Antibody Fv variants against the PhiH1 repressor-like protein

Target, the PhiH1 repressor-like protein from Halobacteria: MDESTTDASDEPAAETESENEAEQETDAEWMDPADKPILEFLQSEDAFEPSQLDEAGLCPGNFGAYRCRELTKYGLLNNPMTGVYEVSERGEQYLDGELDPSELEPDE

Starting Fv, with VH and VL each numbered sequentially: VH: QITLKESGPTLVKPTQTLTLTCTVSGFSLTSHNVNWIRQPPGKALEWLGVISSSGRTIYNAAFMSRLTITKDNSKNQVVLTMNNMDPVDTATYYCARAIYRPGVHAFAYWGQGTLVTVSS VL: DIQMTQSPSSLSASVGDRVTITCKASQDVFDALAWYQQKPGKAPKLLIYDATTRHTGVPDRFSGSGYGTDFTFTISSLQPEDIATYFCQQQLFSPLTFGQGTKLEIK

Co-folded model of the target and the binder:
């Protein structure tokens, strides 16, 4: 069920909702709050499998795998083989504040 | 045109070592991964493992104690070695490559497959 | 390992019928699910990946839907050449795993 209570004409409601969301949780609408911690973790380690995110307490392994696939599709990770990820050059630029992820589109 | 072709013995005795060769064309082994997947008669496909463009390998844990995948980039060949074959390992063996999309592990390119029968 | 369970195991339908096959994952695979067609003695043919995306050259009558653990594959109007076994594959987590298949026959 759509839990939205607002209609198409929502200028006042948008301002109200905007106040409740004054602090954006992610740097782009397509991103998840776990994405930046995942990228930071992978940047400090060698290429590795999403189960290691679970072992580190960052997120469940299957959710980590899902986010790693999404980060790969948007170009922030490389996926050199099934189940193995590493931070891409663009991922490093993002973490350094040199790339705006809201301008990225998924590869297709 | 992208092609993969499996070659090797079709009959193996229990305890023997299976060696299969996948010969590829239409793409470089330095740019794409190659997977080995098998299908026992009448059963589901089983993913065995992958060798990456850089030569790293990941194996299905169920087989990793007796499975080795290697390659020779200049010969366009990927080699599967599986020790201690058992009649339950009777299957059609495929090499396969995923579609060229980052993060997608779906196999668009398959060899014709080779049936390996393990019996005394 | 993520187990993929298909239903039904076999199915008989007439040319022109709408055919629906389901696949259930034992864990959340989000949108990471592919569908294949396999004819006797042949290698699998990729039809759908990422749950809903048709692979290049796949006819419009083939479609996929679902997210999470429950997925559906549909042939909107069955053709004689669609006689095959169809199976799903989760694309998310090593080891990659496949459903055992649904054998589709024409009445």
């Amino acid at each position: 069920m759509d839990e939205s209570t607002t209609d198409a004409s929502d200028e006042p409601a948008a301002e109200t909702e905007s106040e409740n969301e004054a602090e954006q949780e992610t740097d782009a609408e397509w991103m998840d709050p776990a994405d930046k911690p995942i990228l930071e973790f992978l940047q400090s380690e060698d290429a590795f499998e999403p189960s290691q995110l679970d072992e580190a307490g960052l997120c469940p392994g299957n959710f980590g795998a899902y986010r790693c696939r999404e980060l790969t599709k948007y170009g922030l990770l490389n996926n050199p083989m099934t189940g193995v990820y590493e931070v891409s050059e663009r991922g490093e630029q993002y973490l350094d504040g040199e790339l705006d992820p809201s301008e990225l589109e998924p590869d297709e | 045109q992208i092609t993969l072709k499996e070659s090797g013995p079709t009959l193996v005795k229990p305890t023997q070592t299976l060696t299969l060769t996948c010969t590829v064309s239409g793409f470089s082994l330095t740019s794409h991964n190659v997977n080995w997947i098998r299908q026992p008669p009448g059963k589901a496909l089983e993913w065995l493992g992958v060798i990456s463009s850089s030569g790293r390998t990941i194996y299905n844990a169920a087989f990793m104690s007796r499975l080795t995948i290697t390659k020779d980039n200049s010969k366009n060949q990927v080699v599967l070695t599986m020790n201690n074959m058992d009649p339950v390992d009777t299957a059609t063996y495929y090499c396969a490559r995923a579609i060229y999309r980052p993060g997608v592990h779906a196999f668009a390119y398959w060899g014709q497959g080779t049936l390996v029968t393990v019996s005394s | 390992d993520i187990q993929m369970t298909q239903s039904p195991s076999s199915l008989s339908a007439s040319v022109g019928d709408r055919v629906t096959i389901t696949c259930k994952a034992s864990q959340d695979v989000f949108d990471a699910l592919a569908w294949y067609q396999q004819k006797p003695g042949k290698a699998p043919k990729l039809l759908i990946y990422d749950a809903t995306t048709r692979h290049t050259g796949v006819p419009d009558r083939f479609s996929g839907s679902g997210y999470g653990t429950d997925f559906t594959f549909t042939i909107s109007s069955l053709q004689p050449e669609d006689i095959a076994t169809y199976f799903c594959q989760q694309q998310l987590f090593s080891p990659l795993t496949f459903g055992q298949g649904t054998k589709l026959e024409i009445k």

All structures and binding effects here are inferred by computation, not measured.

Round 1. The change is asparagine in place of VL Phe30, a CDR-L1 residue resting against target Asn62, Phe63 and Tyr66. Compared with the starting parent, it is predicted to preserve affinity, and it is not kept. Asparagine holds only Tyr66, adding a hydrogen bond to its backbone that may offset the lost packing. Nearby, links to target Asn62 and Lys73 disappear, as does a like-charge approach to Glu70.

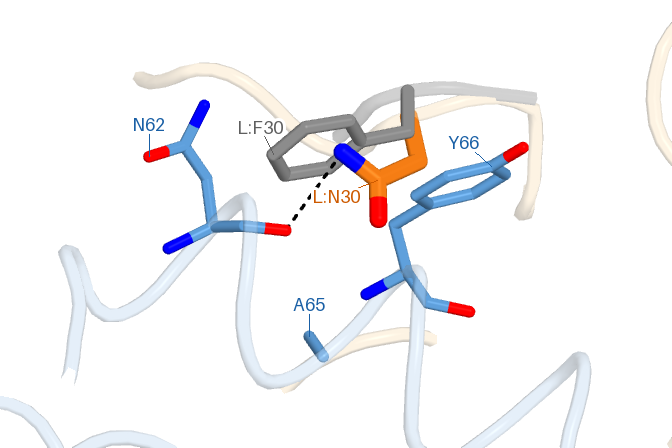
Asparagine (orange) in place of VL Phe30 (gray) by target Asn62, Ala65 and Tyr66 (blue), with the parent overlaid on the new pose. In every panel, a dashed line is a polar contact in that particular model; the text follows the consensus of the predictions, so the two can differ.

Round 2. Glutamine goes in place of VH Pro102, which touches target Asp107 from CDR-H3. According to the structural model, this decreases binding, so proline stays. Glutamine reaches target Thr72 and hydrogen-bonds to Asn78 and the Asn79 backbone, but its loop neighbours lose contacts, including the bond from VH Gly103 to target Arg69. The rigid proline probably helps shape the loop.

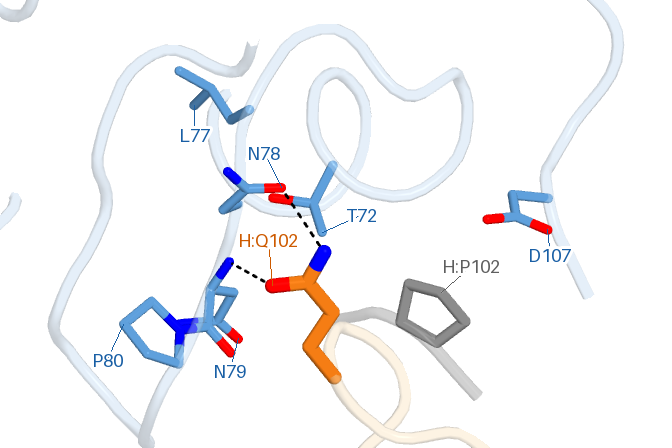
Glutamine in place of VH Pro102, with target Thr72, Asn78, Asn79 and Asp107.

Round 3. Tryptophan goes in place of VH Asn33 (CDR-H1), which hydrogen-bonds to the target Pro80 backbone, and tyrosine in place of VL Asp50 (CDR-L2), which forms salt bridges with target Arg69 and Lys73. Predicted recognition of the target is far poorer, and the parent stands. The variant has no reliable placement from which to read contacts. Either large ring might crowd a site that held a small polar group.

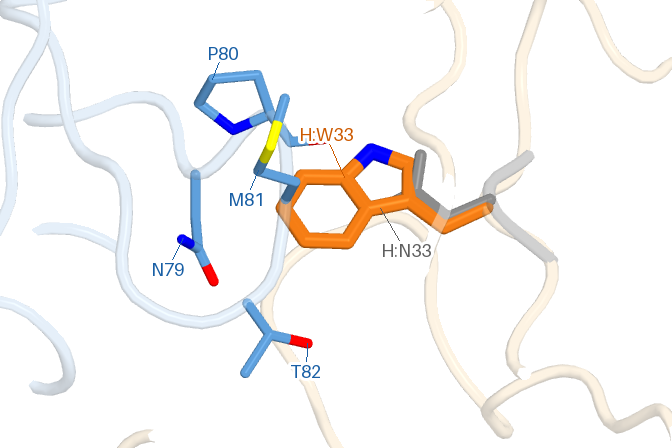
Tryptophan in place of VH Asn33, overlaid on the parent's pose near target Pro80 and Met81.

Round 4. Glutamine goes in place of both VH His105 and VL Asp50. The CDR-H3 histidine hydrogen-bonds to target Asn79 and touches Thr82, while the aspartate pairs with target Arg69 and Lys73. The computed verdict is essentially unchanged binding, and neither change is kept. VH Gln105 bonds to target Thr82 instead, and VL Gln50 only grazes the two basic residues, suggesting that those salt bridges are dispensable here.

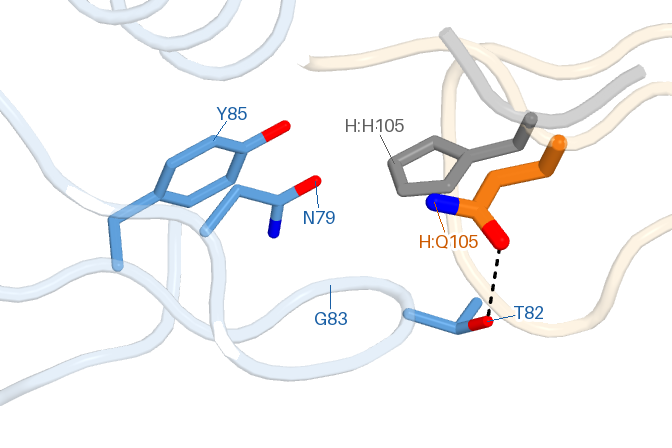
Glutamine in place of VH His105, with target Asn79 and Thr82.

Round 5. Tyrosine goes in place of VH Arg56, which lies against target Met81 from CDR-H2. The model suggests that this leaves affinity about where it was, and the parent stays. Tyrosine makes the same contact, so a positive charge seems unnecessary here.

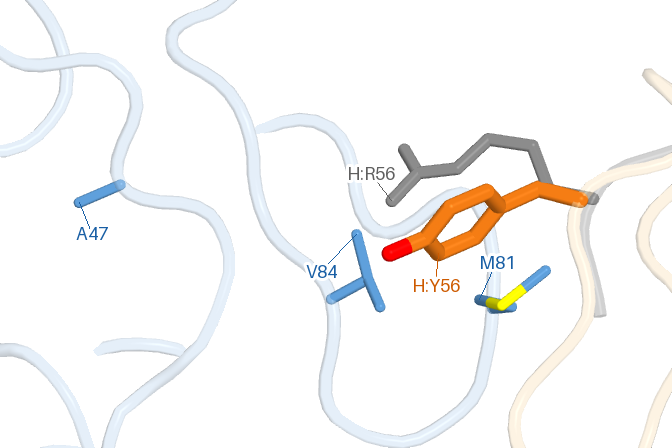
Tyrosine in place of VH Arg56, with target Ala47, Met81 and Val84.

Round 6. Glutamate goes in place of VL Asp50, the partner of target Arg69 and Lys73. Compared with the parent, it is predicted to preserve affinity, and aspartate is retained. Both salt bridges survive, although VL Ala32 loses touch with target Arg69. The site appears to accommodate the longer acid without benefiting.

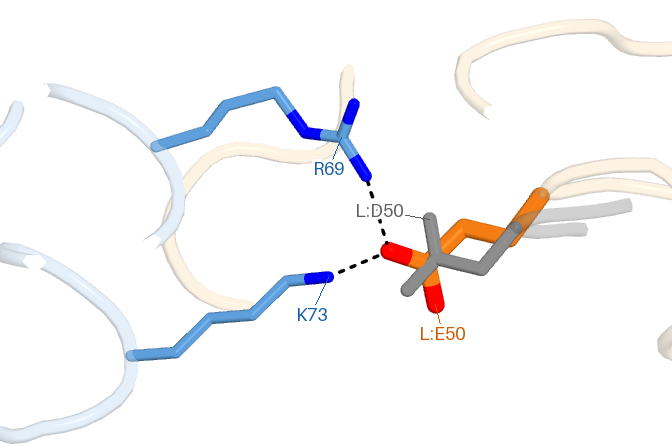
Glutamate in place of VL Asp50, with target Arg69 and Lys73.

Round 7. Valine goes in place of VH Ile58 (CDR-H2), which touches target Met81 and Val84, and leucine in place of VL Phe93 (CDR-L3), which touches target Ser51, Gly61 and Ala65. According to the structural model, the pair increases binding, and this variant becomes the parent. Valine keeps only Met81, which VH Val50 now also meets, and leucine settles against target Asn62 and Ala65. Smaller hydrophobic groups may seat better, though neither change is tested alone.

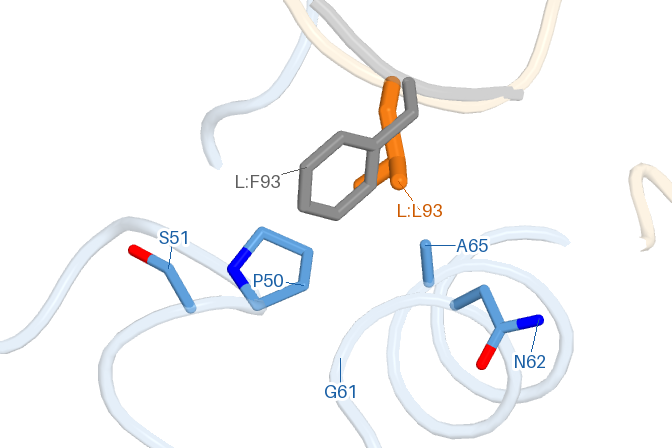
Leucine in place of VL Phe93, with target Ser51, Gly61, Asn62 and Ala65.

Round 8. Aspartate goes in place of VL Gln91, a CDR-L3 residue that only brushes target Arg69. Predicted recognition is far better, and the change is carried forward. Aspartate engages that arginine through a salt bridge and a backbone hydrogen bond, while VL Asp31 gives up its own bridge to it. A short acid here probably secures the positive charge well enough to outweigh that loss and some lost packing elsewhere.

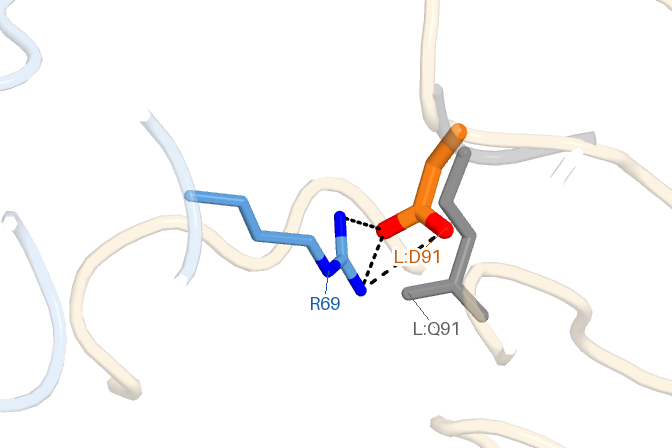
Aspartate in place of VL Gln91, with target Arg69.

Round 9. In CDR-L3, isoleucine goes in place of VL Leu92, which lies on target Asn62, Ala65 and Tyr66, and valine in place of VL Leu96, which skims target Thr82. The computed verdict is greatly reduced binding, so both leucines stay. Isoleucine loses Asn62, valine remains marginal, and framework VH Trp47 parts from target Thr82. Isoleucine's branching near the backbone may fit the target helix poorly, but either change could be responsible.

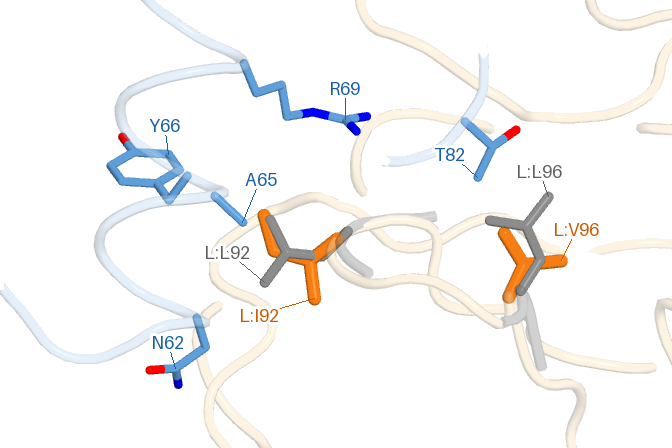
Isoleucine and valine in place of VL Leu92 and Leu96, with target Asn62, Ala65, Tyr66 and Thr82.

Round 10. Asparagine goes in place of VH Arg56 and glycine in place of VH Val58. Both old residues contact target Met81, and in this parent the arginine also forms a salt bridge with target Glu86. The model suggests that the pair leaves affinity higher than before, making this the new parent. Both new residues scarcely reach Met81 and nothing is gained elsewhere, so the contacts do not explain the improvement.

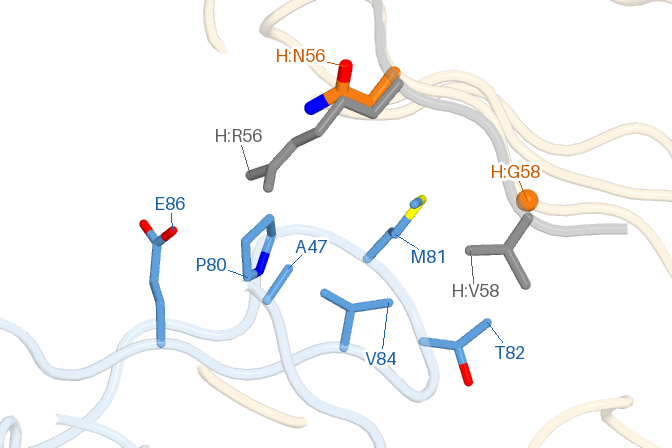
Asparagine and glycine in place of VH Arg56 and Val58, with target Met81 and Glu86.

Round 11. Valine goes in place of VH Thr57 (CDR-H2), at the fringe of target Met81, and leucine in place of VL Phe30, which covers target Asn62, Phe63 and Tyr66. The pair is predicted to reduce affinity sharply relative to the parent and is dropped. Leucine retains only Tyr66, and VL Asp28 loses its bond to target Asn62, although VL Asp31 gains bridges to target Arg69 and Lys73. Leucine may suffer because it sheds packing without the hydrogen bond asparagine supplies in round 1, but valine could contribute.

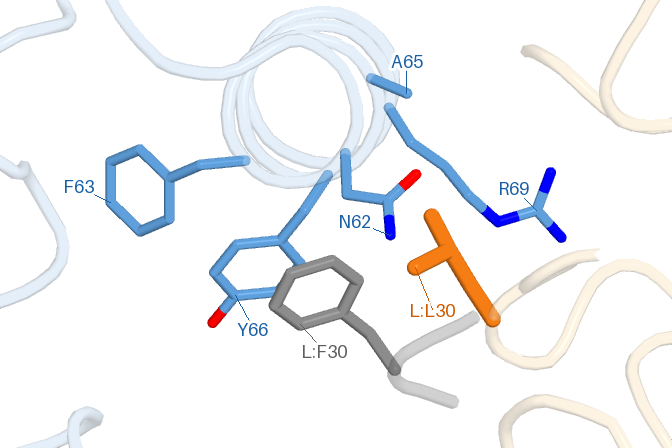
Leucine in place of VL Phe30, with target Asn62, Phe63 and Tyr66.

Round 12. Isoleucine goes in place of VH Thr57, which hardly meets target Met81. According to the structural model, binding is essentially unaffected, and threonine stays. Isoleucine is just as peripheral. Tolerance of this valine-like residue points toward the VL change as the likelier cause in round 11.

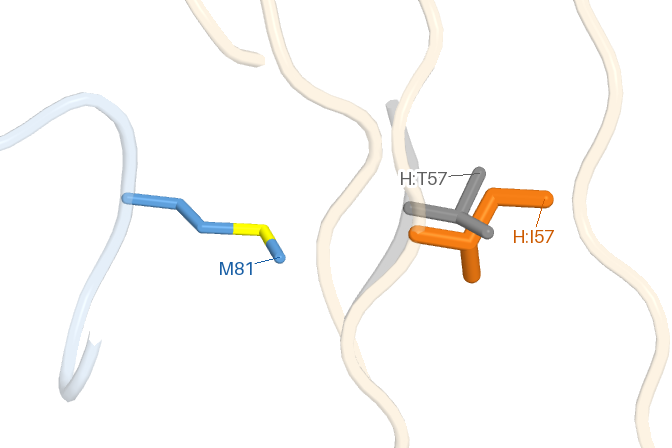
Isoleucine in place of VH Thr57, with target Met81.

Round 13. Tyrosine goes in place of VH Val50 (CDR-H2), which touches target Met81, and histidine in place of VL Phe30, over target Asn62, Phe63 and Tyr66. Predicted recognition is far poorer, and the parent stands. Tyrosine keeps Met81, but histidine loses Asn62. VL Leu93 also leaves target Asn62 and Ala65, and VH Trp47 leaves target Thr82. Added bulk, the smaller polar ring or both may unseat the Fv.

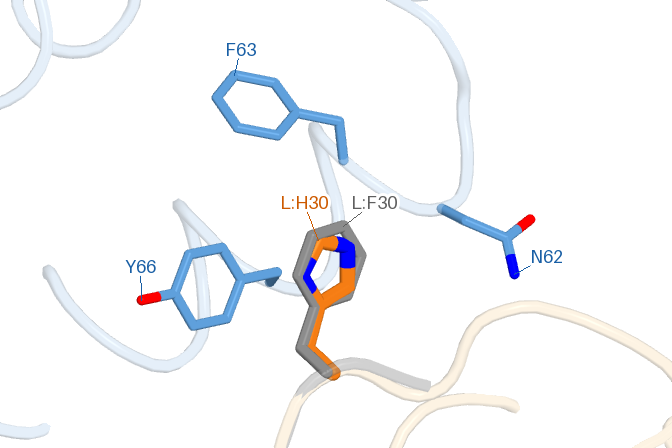
Histidine in place of VL Phe30, with target Asn62, Phe63 and Tyr66.

Round 14. Tyrosine goes in place of VH His105, which bonds to target Asn79 and touches Met81 and Thr82, and lysine in place of VL Asp28 (CDR-L1), whose backbone bonds to target Asn62. The computed verdict is reduced binding, and neither is kept. Tyrosine trades the Asn79 bond for bonds to the Met81 and Thr82 backbone, while lysine preserves the Asn62 bond. The cost could lie in that trade or in the charge reversal.

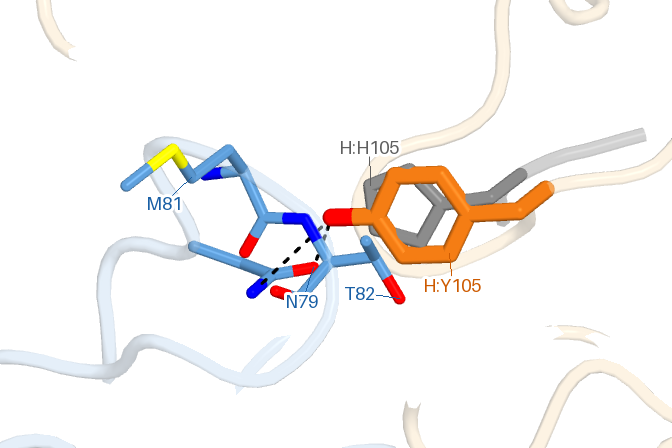
Tyrosine in place of VH His105, with target Asn79, Met81 and Thr82.

Round 15. Threonine goes in place of VH Asn56, which only skirts target Met81. The model suggests that affinity remains about where it was, and asparagine stays. Threonine makes equally little contact, so these small polar residues appear interchangeable here.

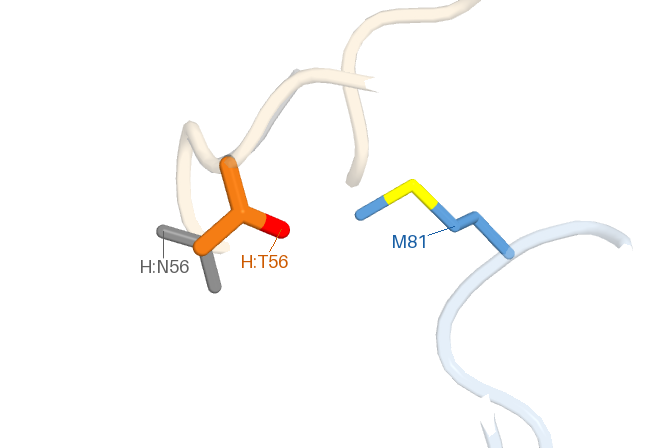
Threonine in place of VH Asn56, with target Met81.

Round 16. Serine goes in place of VL Asp28, backbone-bonded to target Asn62, and histidine in place of VL Asp91, which holds target Arg69. Compared with the parent, the pair is predicted to reduce affinity and is set aside. Serine keeps the backbone bond, but histidine loses both links to Arg69, which pairs with VL Asp31 again. Given round 8, losing VL Asp91 is the likelier cause.

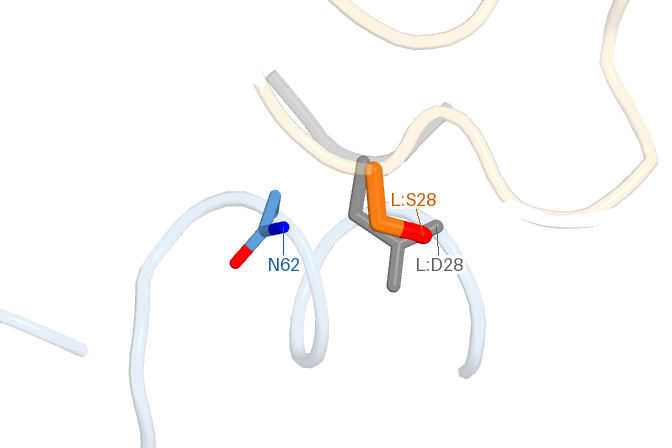
Serine in place of VL Asp28, with target Asn62.

Round 17. Aspartate goes in place of VH Asn33, bonded to the target Pro80 backbone, and glutamine in place of VH His105, which contacts target Asn79, Met81 and Thr82. According to the structural model, binding decreases, so the parent remains. Aspartate loses the Pro80 bond, plausibly because it lacks asparagine's amide donor. Glutamine bonds to Asn79 but gives up the packing, and either loss may matter.

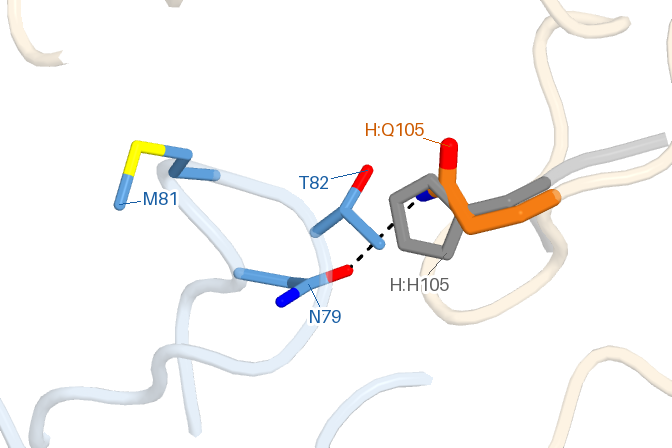
Glutamine in place of VH His105, with target Asn79, Met81 and Thr82.

Round 18. Aspartate goes in place of VH Ser31 (CDR-H1), which has no consistent target contact, and alanine in place of VH Gly103 (CDR-H3), whose backbone bonds to target Arg69. Predicted recognition is intact but no better, and neither is kept. Aspartate stays unengaged, while alanine retains the bond and adds contact with target Arg69 and Thr72. There seems to be room for a methyl group.

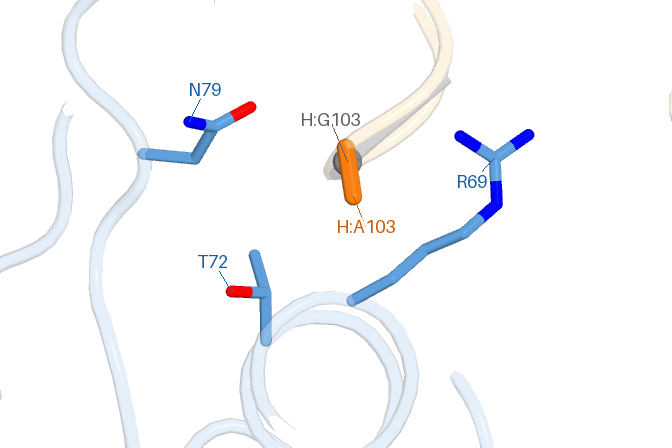
Alanine in place of VH Gly103, with target Arg69, Thr72 and Asn79.

The best design comes from round 10. It differs from the start by VH Asn56, VH Gly58, VL Asp91 and VL Leu93, and is predicted to bind far better, with a confidently modelled interface.

Final Fv: VH: QITLKESGPTLVKPTQTLTLTCTVSGFSLTSHNVNWIRQPPGKALEWLGVISSSGNTGYNAAFMSRLTITKDNSKNQVVLTMNNMDPVDTATYYCARAIYRPGVHAFAYWGQGTLVTVSS VL: DIQMTQSPSSLSASVGDRVTITCKASQDVFDALAWYQQKPGKAPKLLIYDATTRHTGVPDRFSGSGYGTDFTFTISSLQPEDIATYFCQQDLLSPLTFGQGTKLEIK

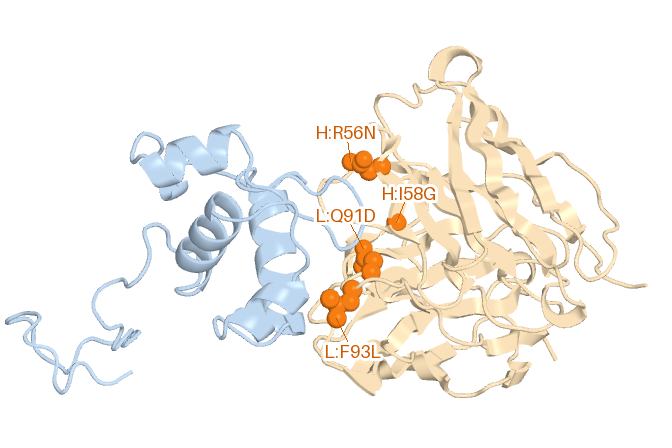
The final complex, with the target pale blue, the Fv pale orange and side chains that differ from the start as orange spheres.

The predictions most clearly favor a short acid at VL 91, paired with target Arg69. Along the target helix bearing Asn62, Phe63, Ala65 and Tyr66, they favor hydrophobic cover from VL Phe30, Leu92 and Leu93, although asparagine at VL 30 is tolerated in the starting design. At the target loop from Asn79 to Thr82, they favor hydrogen bonds from VH Asn33 and His105, with VH Pro102 probably shaping CDR-H3. Small residues at VH 56 and 58 do well together, while VH 57 and VL 50 allow some variation.

The predictions argue against glutamine at VH 102. On the less certain evidence of paired changes, they also disfavor leucine or histidine at VL 30, histidine at VL 91, replacing VH Asn33, tyrosine at VH 50 or 105, and isoleucine at VL 92 combined with valine at VL 96.